Tuning a minibinder against a response regulatory domain

The surface this binder covers is part helix and part loop. On the target, a response regulatory domain-containing protein, neighbouring helices present hydrophobic side chains bordered by charged ones, while glycine-containing loops leave backbone groups open to hydrogen bonding. The binder, a 94-residue minibinder, lays two long helices across this patch.

Target sequence: MSQNKERPVVFVVEDGDGTRQLSCLVLESYGFTCRSAGSVEEALTLIDSDPRVDVLFSDIHFPGGLTGVDLALKTAYAPYNLPVLLTSGLAVEYVEEILPDGVAFLEKPYTPEQLLTAIRSVMAKRRVLATPGV

Starting binder sequence: MSEEEKEKLKKEILAELAKEQDEKMKEYAPQSDKLMELFNRVRAIKMLLAAGGENIEELEKELKELRKEIVKLLKEIVEELQPIVNRKAEVLAL

Modelled complex:
């Protein structure tokens, strides 16, 4: 066997091509596999066609389409049950009214280390919750 | 009803709820241009405040109002979609 375990997959949703590529490079340097999309609609299409995702990491707002809140409401719960981390320049004290239950938040700006910590935290909480069947 | 029949009915109900959720999501999608405008202004104000310029008190007041408006628009999405999400969870628990 050439690998002992698969690298966790982070799905990045970000409308800026350069920012999206940079986020993926950072995550890959930490040992993740990165998948990405430029919109919520594209992300949903790709996840439905290939469900290999361990964490969803998304901005809240996008031009001309669905928001990261829509994405979280679709994917954080059954049947997807994906760990979701949203990010925005909106300060944390405002987010409580719009953050779906069980969805985590990372305020911009953040360092690569803060991103890594947030992603690992979200994954750890979901692993505990994924045990019950039906 | 057999377990196969229960699972088929459950899948059918979940498919209808997923369709309902998708339709509701699309209904609120046009607000994205307004949200983008508000988020862009928030970003601009935060840059001005970090630079330590003039009009700090006035900029902080504008930032607060922009954040409230952003929250209002996003909260509408949550309030319309959360009941559908909850219904899907109930069906999955059957």
């Amino acid at each position: 066997m050439s690998q002992n375990k698969e690298r966790p997959v982070v799905f990045v949703v970000e409308d800026g091509d350069g920012t999206r590529q940079l986020s993926c490079l950072v995550l890959e340097s930490y040992g993740f596999t990165c998948r990405s999309a430029g919109s919520v609609e594209e992300a949903l299409t790709l996840i439905d066609s290939d469900p290999r995702v361990d964490v969803l990491f998304s901005d809240i707002h996008f031009p001309g389409g669905l928001t990261g809140v829509d994405l979280a409401l679709k994917t954080a719960y059954a049947p997807y049950n994906l760990p979701v981390l949203l990010t925005s320049g909106l300060a944390v004290e405002y987010v409580e009214e719009i953050l779906p239950d069980g969805v985590a938040f990372l305020e911009k700006p953040y360092t690569p280390e803060q991103l890594l910590t947030a992603i690992r935290s979200v994954m750890a909480k979901r692993r505990v919750l994924a045990t019950p069947g039906v | 009803m057999s377990e196969e029949e229960k699972e088929k009915l459950k899948k059918e109900i979940l498919a209808e709820l997923a369709k309902e959720q998708d339709e509701k999501m699309k209904e609120y999608a046009p607000q994205s241009d307004k949200l983008m405008e508000l988020f862009n202004r928030v970003r601009a104000i935060k840059m001005l405040l970090a630079a330590g310029g003039e009009n700090i008190e006035e900029l902080e007041k504008e930032l607060k109002e922009l954040r409230k408006e952003i929250v209002k628009l996003l909260k509408e999405i949550v309030e319309e979609l959360q009941p559908i999400v909850n219904r899907k969870a109930e069906v999955l628990a059957l």

All the structures and outcomes here are computed predictions rather than measurements, and real binding may differ. Each design is made from, and compared with, the best sequence so far, which we call the parent sequence.

Design 1. The mutation I70V trims an isoleucine in the binder's second helix that rests against target L90. Following this change, the complex is predicted to be far less stable, and the parent sequence stays. The variant has no reliable modelled position on the target, so its contacts are unknown. One plausible reading is that valine, a carbon smaller, fits L90 too loosely.

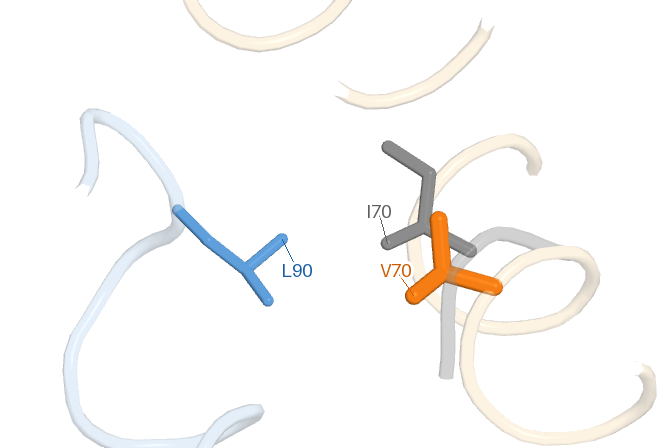
I70V beside target L90, with the variant laid onto the parent's pose, the old side chain in gray, the new one in orange and the target in blue. Only one of the repeated predictions is pictured each time, with dashes for its possible hydrogen bonds; the description keeps to bonds found in a majority of the models.

Design 2. Q21L replaces a first-helix glutamine that hydrogen bonds to the backbone of target L73 and leans on K74. If this mutation goes ahead, the parent sequence is expected to remain the better binder. The variant cannot be placed with confidence, but leucine's side chain cannot form a hydrogen bond, which may account for the loss.

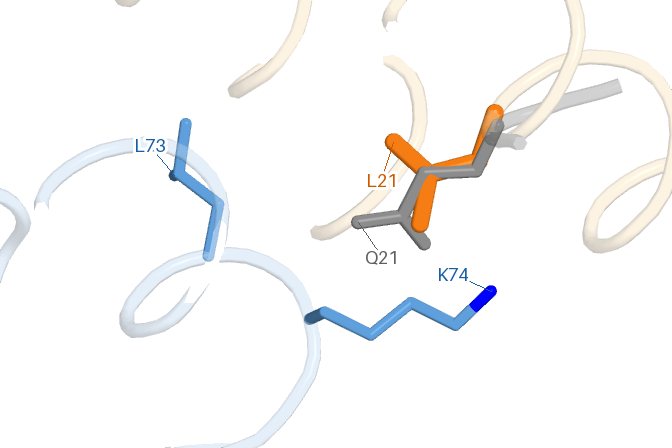
Q21L with target residues L73 and K74.

Design 3. R67Q changes a second-helix arginine that lies against target L90 and Y94. With this mutation, predicted binding gets far better, and the design becomes the parent sequence. Glutamine keeps both contacts and adds a hydrogen bond to the backbone of target A91, while binder K75 comes to touch target I98. The shorter, neutral amide probably has the right reach to meet the loop backbone without giving up its hydrophobic neighbours.

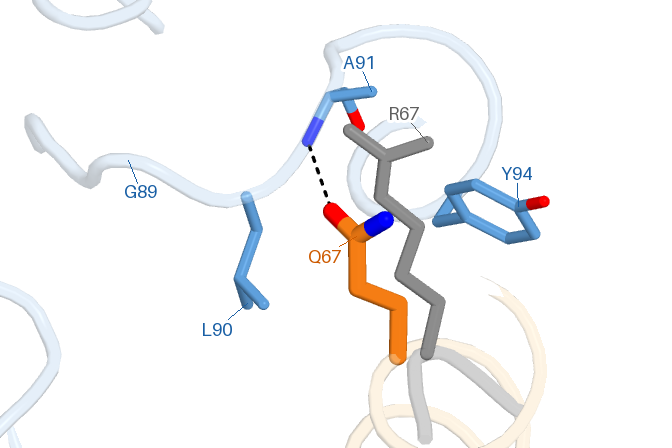
R67Q with target residues G89, L90, A91 and Y94.

Design 4. V71A shrinks a second-helix valine that touches target Y94. Applied to this binder, it yields a looser predicted complex and is set aside. Alanine still reaches Y94, but binder V78 shifts from target I98 to P100. The valine's extra bulk may help seat the helix against this hydrophobic patch.

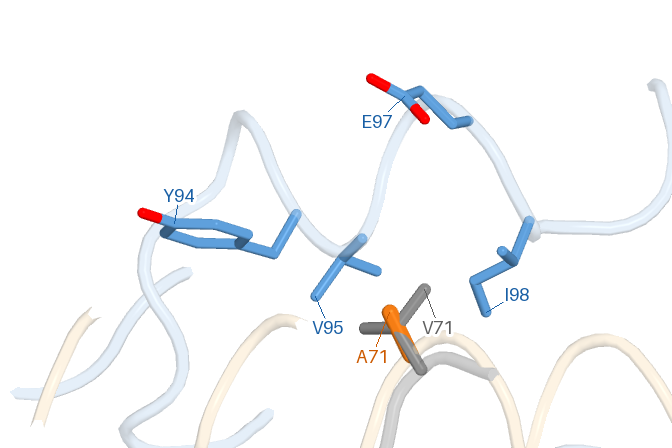
V71A with target residues Y94, V95, E97 and I98.

Design 5. M25R puts a charge in place of a first-helix methionine that spans target L66 and D70. Our model suggests that this hinders recognition of the target, so methionine stays. Arginine forms a salt bridge with D70 but leaves L66. Binder Q21 also loses touch with target K74, and binder M36 with target H61 and P63. The new charge pair apparently cannot repay the lost packing.

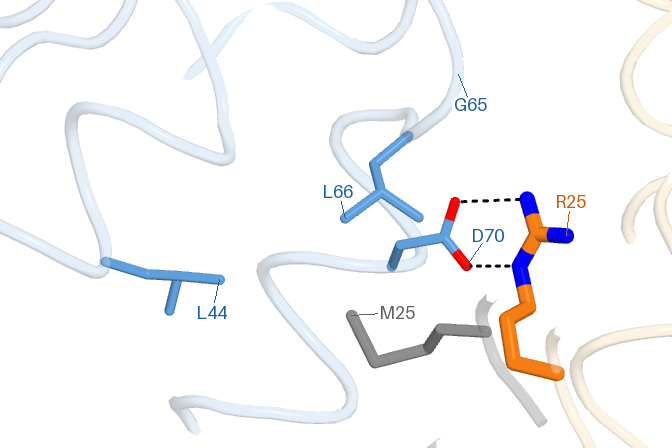
M25R with target residues L44, G65, L66 and D70.

Design 6. Q67Y swaps in an aromatic ring for the binder glutamine that touches target L90 and Y94 and bonds to the A91 backbone. Following the swap, the modelled complex is far less stable, and Q67 is retained. No dependable binding arrangement emerges. Tyrosine may be too large and rigid to sit where the amide meets the loop.

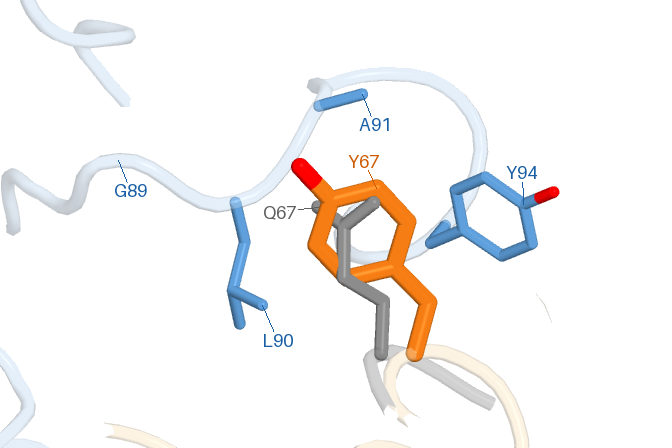
Q67Y with target residues G89, L90, A91 and Y94.

Design 7. N40G removes the side chain of a first-helix asparagine that has no lasting contact with the target. If it is made, the parent sequence is roughly matched in predicted binding, and the mutation is not carried forward. Glycine makes no consistent contact either. It often weakens helices, but no such cost is evident here.

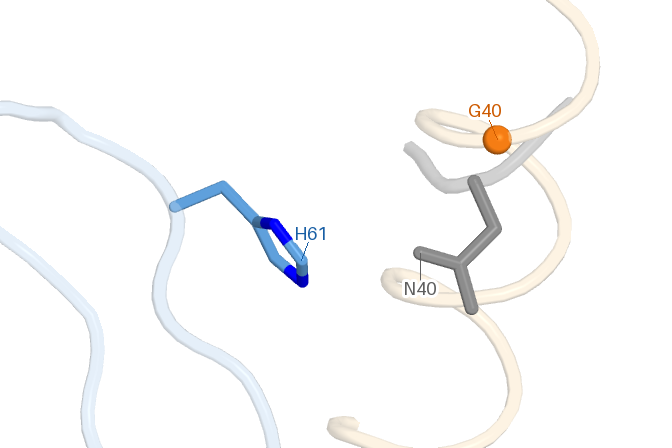
N40G with target residue H61.

Design 8. S32N enlarges a first-helix serine that sits against target G65 and hydrogen bonds to its backbone. When it comes to this mutation, predicted binding stays about where it was, and the parent sequence is unchanged. Asparagine preserves those interactions and also bonds to the backbone of target F62. An added hydrogen bond need not help, perhaps because both partners must give up water to form it.

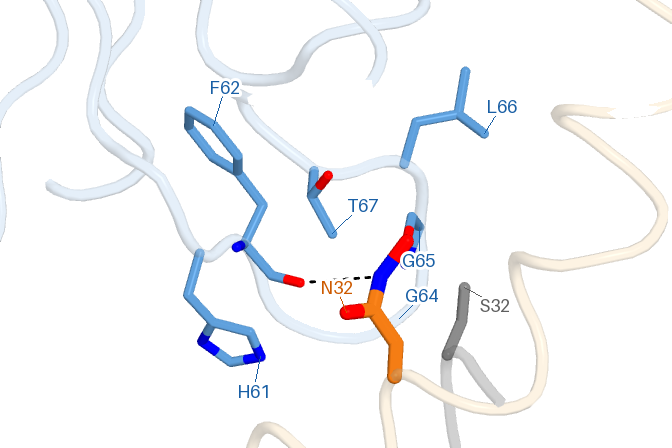
S32N with target loop residues including F62, G64 and G65.

Design 9. D22N, Q67H and K68M arrive together. In the parent sequence, first-helix D22 forms a salt bridge with target K74, Q67 engages target L90, A91 and Y94, and its neighbour K68 touches Y94. The combination yields a far looser binder in the prediction and is dropped. Its placement is too uncertain to read. Losing the salt bridge or the glutamine's hydrogen bond could matter, but no single mutation can be blamed.

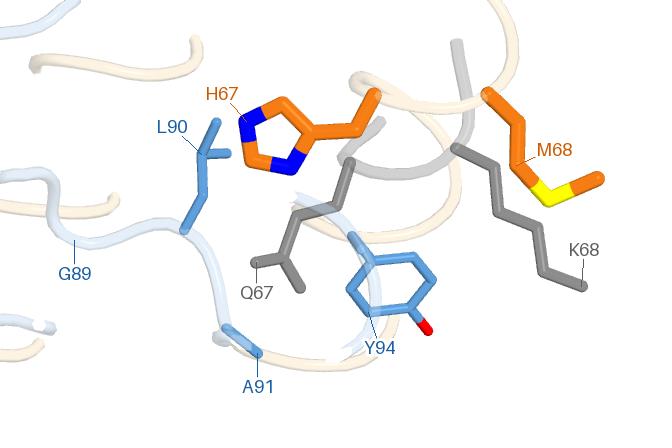
Q67H and K68M, laid onto the parent's pose, with target residues G89, L90, A91 and Y94.

Design 10. V85F enlarges a valine late in the second helix that nestles against target L73 and Y77. Our model suggests that this greatly hinders recognition, so valine stays. Phenylalanine contacts target L66, D70 and K74 instead, and binder V78 picks up target V69. Meanwhile, binder D22 loses its salt bridge, and binder Q21 and K88 lose their hydrogen bonds to the target backbone at L73 and A78. The ring seems too big for the original site, forcing the binder to shift.

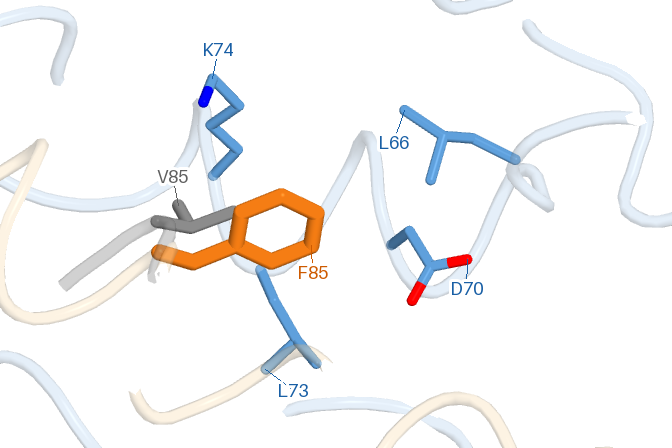
V85F, with the parent binder laid onto the new pose, beside target residues L66, D70, L73 and K74.

Design 11. This design combines S32T, I77R and E90A. Binder S32 bonds to target G65; on the second helix, I77 only grazes target T67, V69, D70 and L73, and E90 has no regular partner. Following these mutations, the complex is predicted to be about equally stable, and none is kept. T32 retains the G65 bond and touches target G64, R77 forms a salt bridge with D70, and A90 remains unengaged. Binder L74 loses target I60, so gains and losses may cancel.

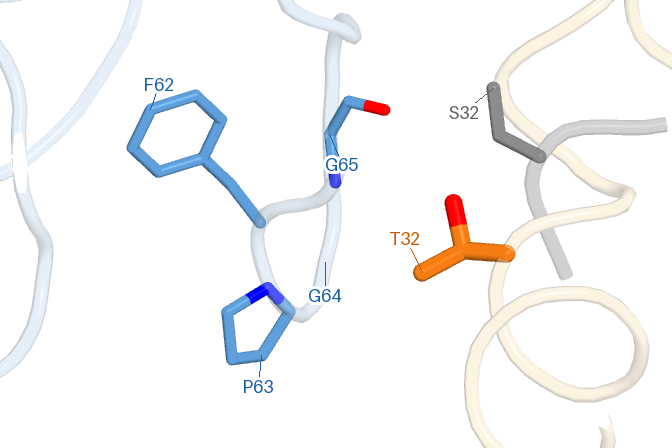
S32T with target residues F62, P63, G64 and G65.

Design 12. Q67V puts a small, branched hydrophobe in place of the binder glutamine that meets target L90, A91 and Y94. If it goes ahead, the parent sequence is expected to be the better binder by a wide margin, so glutamine stays. The model finds no convincing fit for the variant. Valine has less reach and no side-chain hydrogen bond to offer, and both shortcomings probably count.

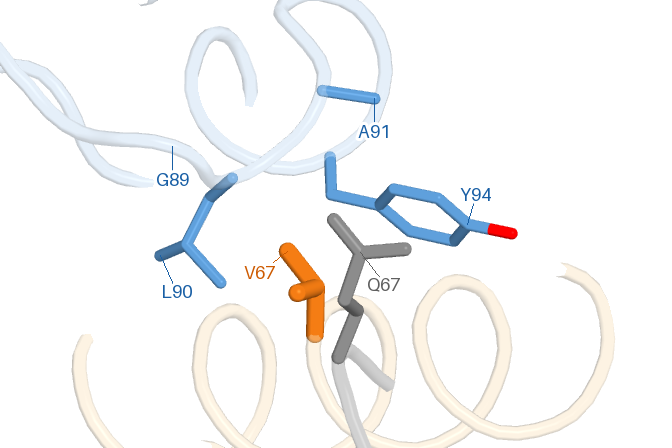
Q67V, laid onto the parent's pose, with target residues G89, L90, A91 and Y94.

Design 13. R43E reverses the charge of a first-helix arginine that makes no persistent target contact. Here predicted binding gets better, and this becomes the parent sequence. Glutamate merely brushes target G89, but nearby binder K46 gains a hydrogen bond to the backbone of target K108. The benefit may be indirect, with removal of the positive arginine letting K46 settle against the target.

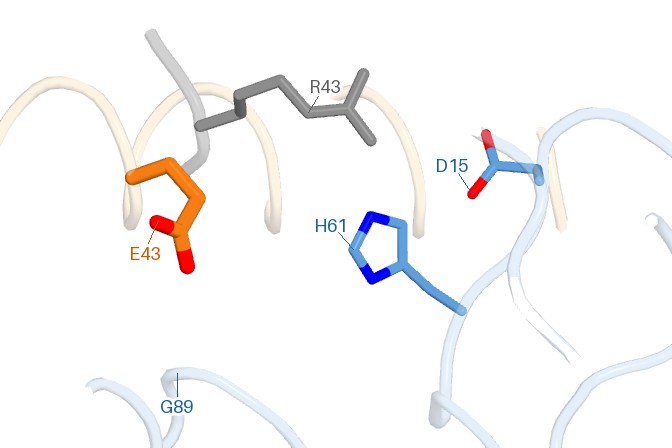
R43E with target residues D15, H61 and G89.

Design 14. L92Y alters a leucine near the binder's C-terminus that touches target A78 and L129. Applied to the parent sequence, it yields a roughly equivalent predicted binder and is not adopted. Tyrosine keeps A78 and trades L129 for target P79, while binder S32 stops resting on target G64. This end of the interface appears to have room for either side chain.

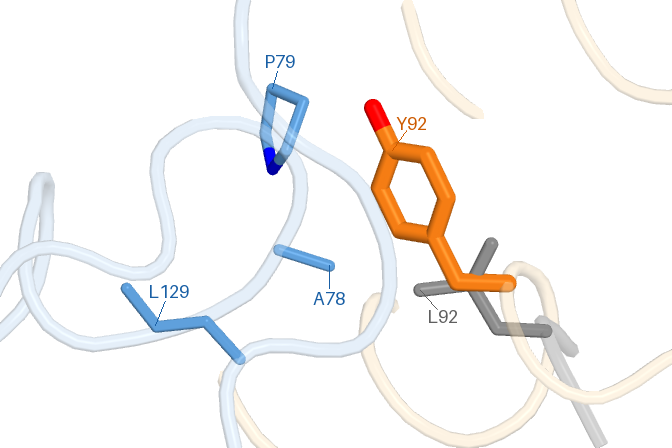
L92Y with target residues A78, P79 and L129.

Design 15. F39E, E43M and I77E are made together. First-helix F39 lies against target I60, H61 and L90, whereas binder E43 skims target G89, and binder I77 skims target T67 and D70. Our model suggests that the set enhances recognition, and all three pass into the parent sequence. E39 stays against H61 and hydrogen bonds to it and to the G89 backbone, while M43 meets target K108. Binder M25 and V42 gain contact with target K74 and G89, respectively, while binder Q21, S32 and L74 lose packing against target K74, G65 and I60. E77 sits near the like-charged D70, normally an unfavourable pairing. The new loop interactions may outweigh these costs, but the mutations' contributions cannot be separated.

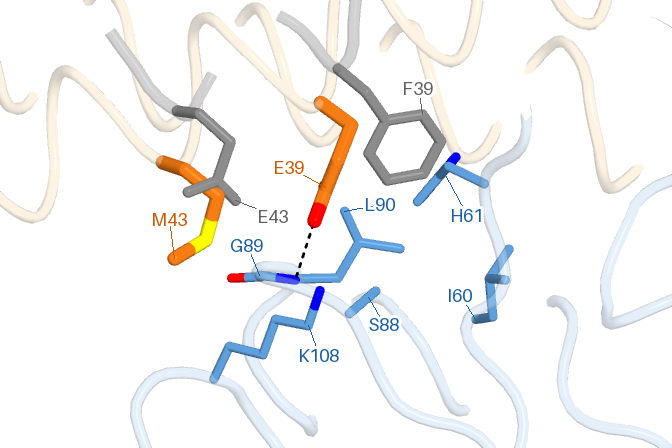
F39E and E43M with target residues including H61, G89, L90 and K108.

Design 16. N40D adds a negative charge at a binder position with no sustained target contact. Following this mutation, the computed complex is about as stable as before, and asparagine stays. Aspartate finds no regular partner either, which, like the glycine result, suggests that position 40 contributes little to the interface.

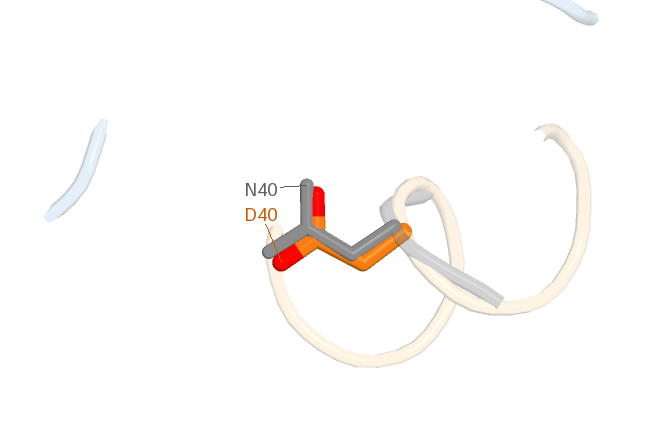
N40D, with no target residue close enough to be drawn.

Design 17. L74M gives a longer, more flexible side chain to a second-helix position that touches target I98. If it goes ahead, the parent sequence is about matched in predicted binding, so leucine stays. Methionine keeps I98 and also reaches target I60, T67 and V69. However, binder Q21 loses its bond to target L73, and binder S32 its packing against target G64, which may offset the broader contact.

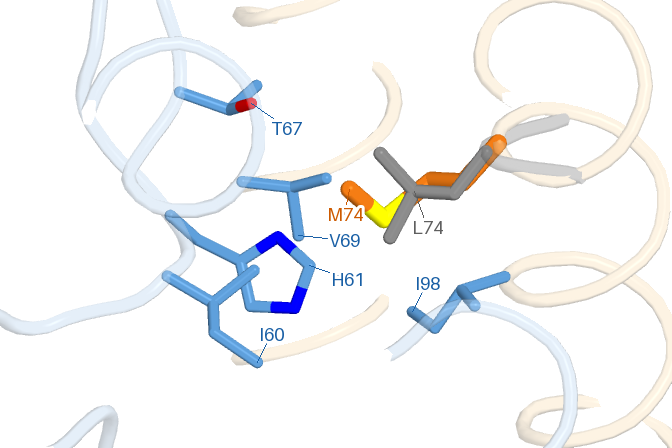
L74M with target residues I60, H61, T67, V69 and I98.

The best overall is design 15, which differs from the start by F39E, R43M, R67Q and I77E. It is predicted to bind far better than the starting sequence, and its interface is modelled with confidence.

Final binder sequence: MSEEEKEKLKKEILAELAKEQDEKMKEYAPQSDKLMELENRVMAIKMLLAAGGENIEELEKELKELQKEIVKLLKEEVEELQPIVNRKAEVLAL

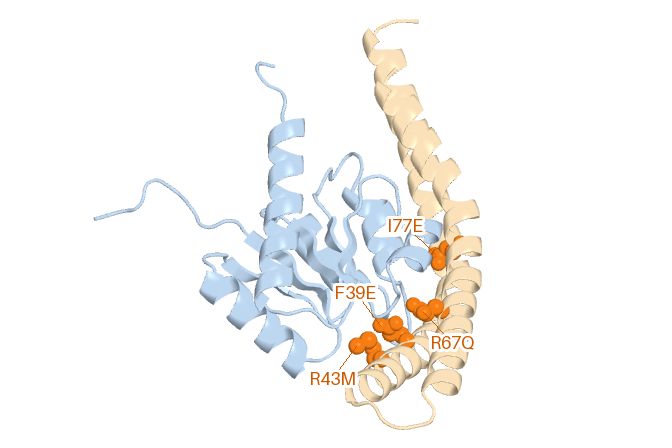
The whole final complex, with the target in pale blue, the binder in pale orange and the side chains that differ from the start as orange spheres.

So what does this target want from a binder? Along its loops, the predictions favor polar side chains that reach the backbone. The clearest case is binder Q67, which bonds to target A91 while touching L90 and Y94. Binder K46 bonds to target G89 and K108, and a small polar residue at binder position 32 serves target G65. Binder E39 and M43 also engage the loops, though they are supported only as a set with E77.

Against the target's hydrophobic side chains, the predictions favor nonpolar partners of the right size: binder M25 on target L66, I70 on L90, V71 on Y94, and V85 on L73 and Y77. Leucine or methionine at binder position 74 covers target I98. Beside these, binder Q21 supplies a backbone hydrogen bond to target L73, and binder D22 pairs with target K74. Binder positions 40 and 92 tolerate the changes tried.

The predictions argue against shrinking binder I70 or V71, putting a bulky ring at 85, using leucine at 21 or arginine at 25 or 43, and having arginine, tyrosine or valine at 67. They favor a new contact most when the existing packing and hydrogen bonds survive alongside it.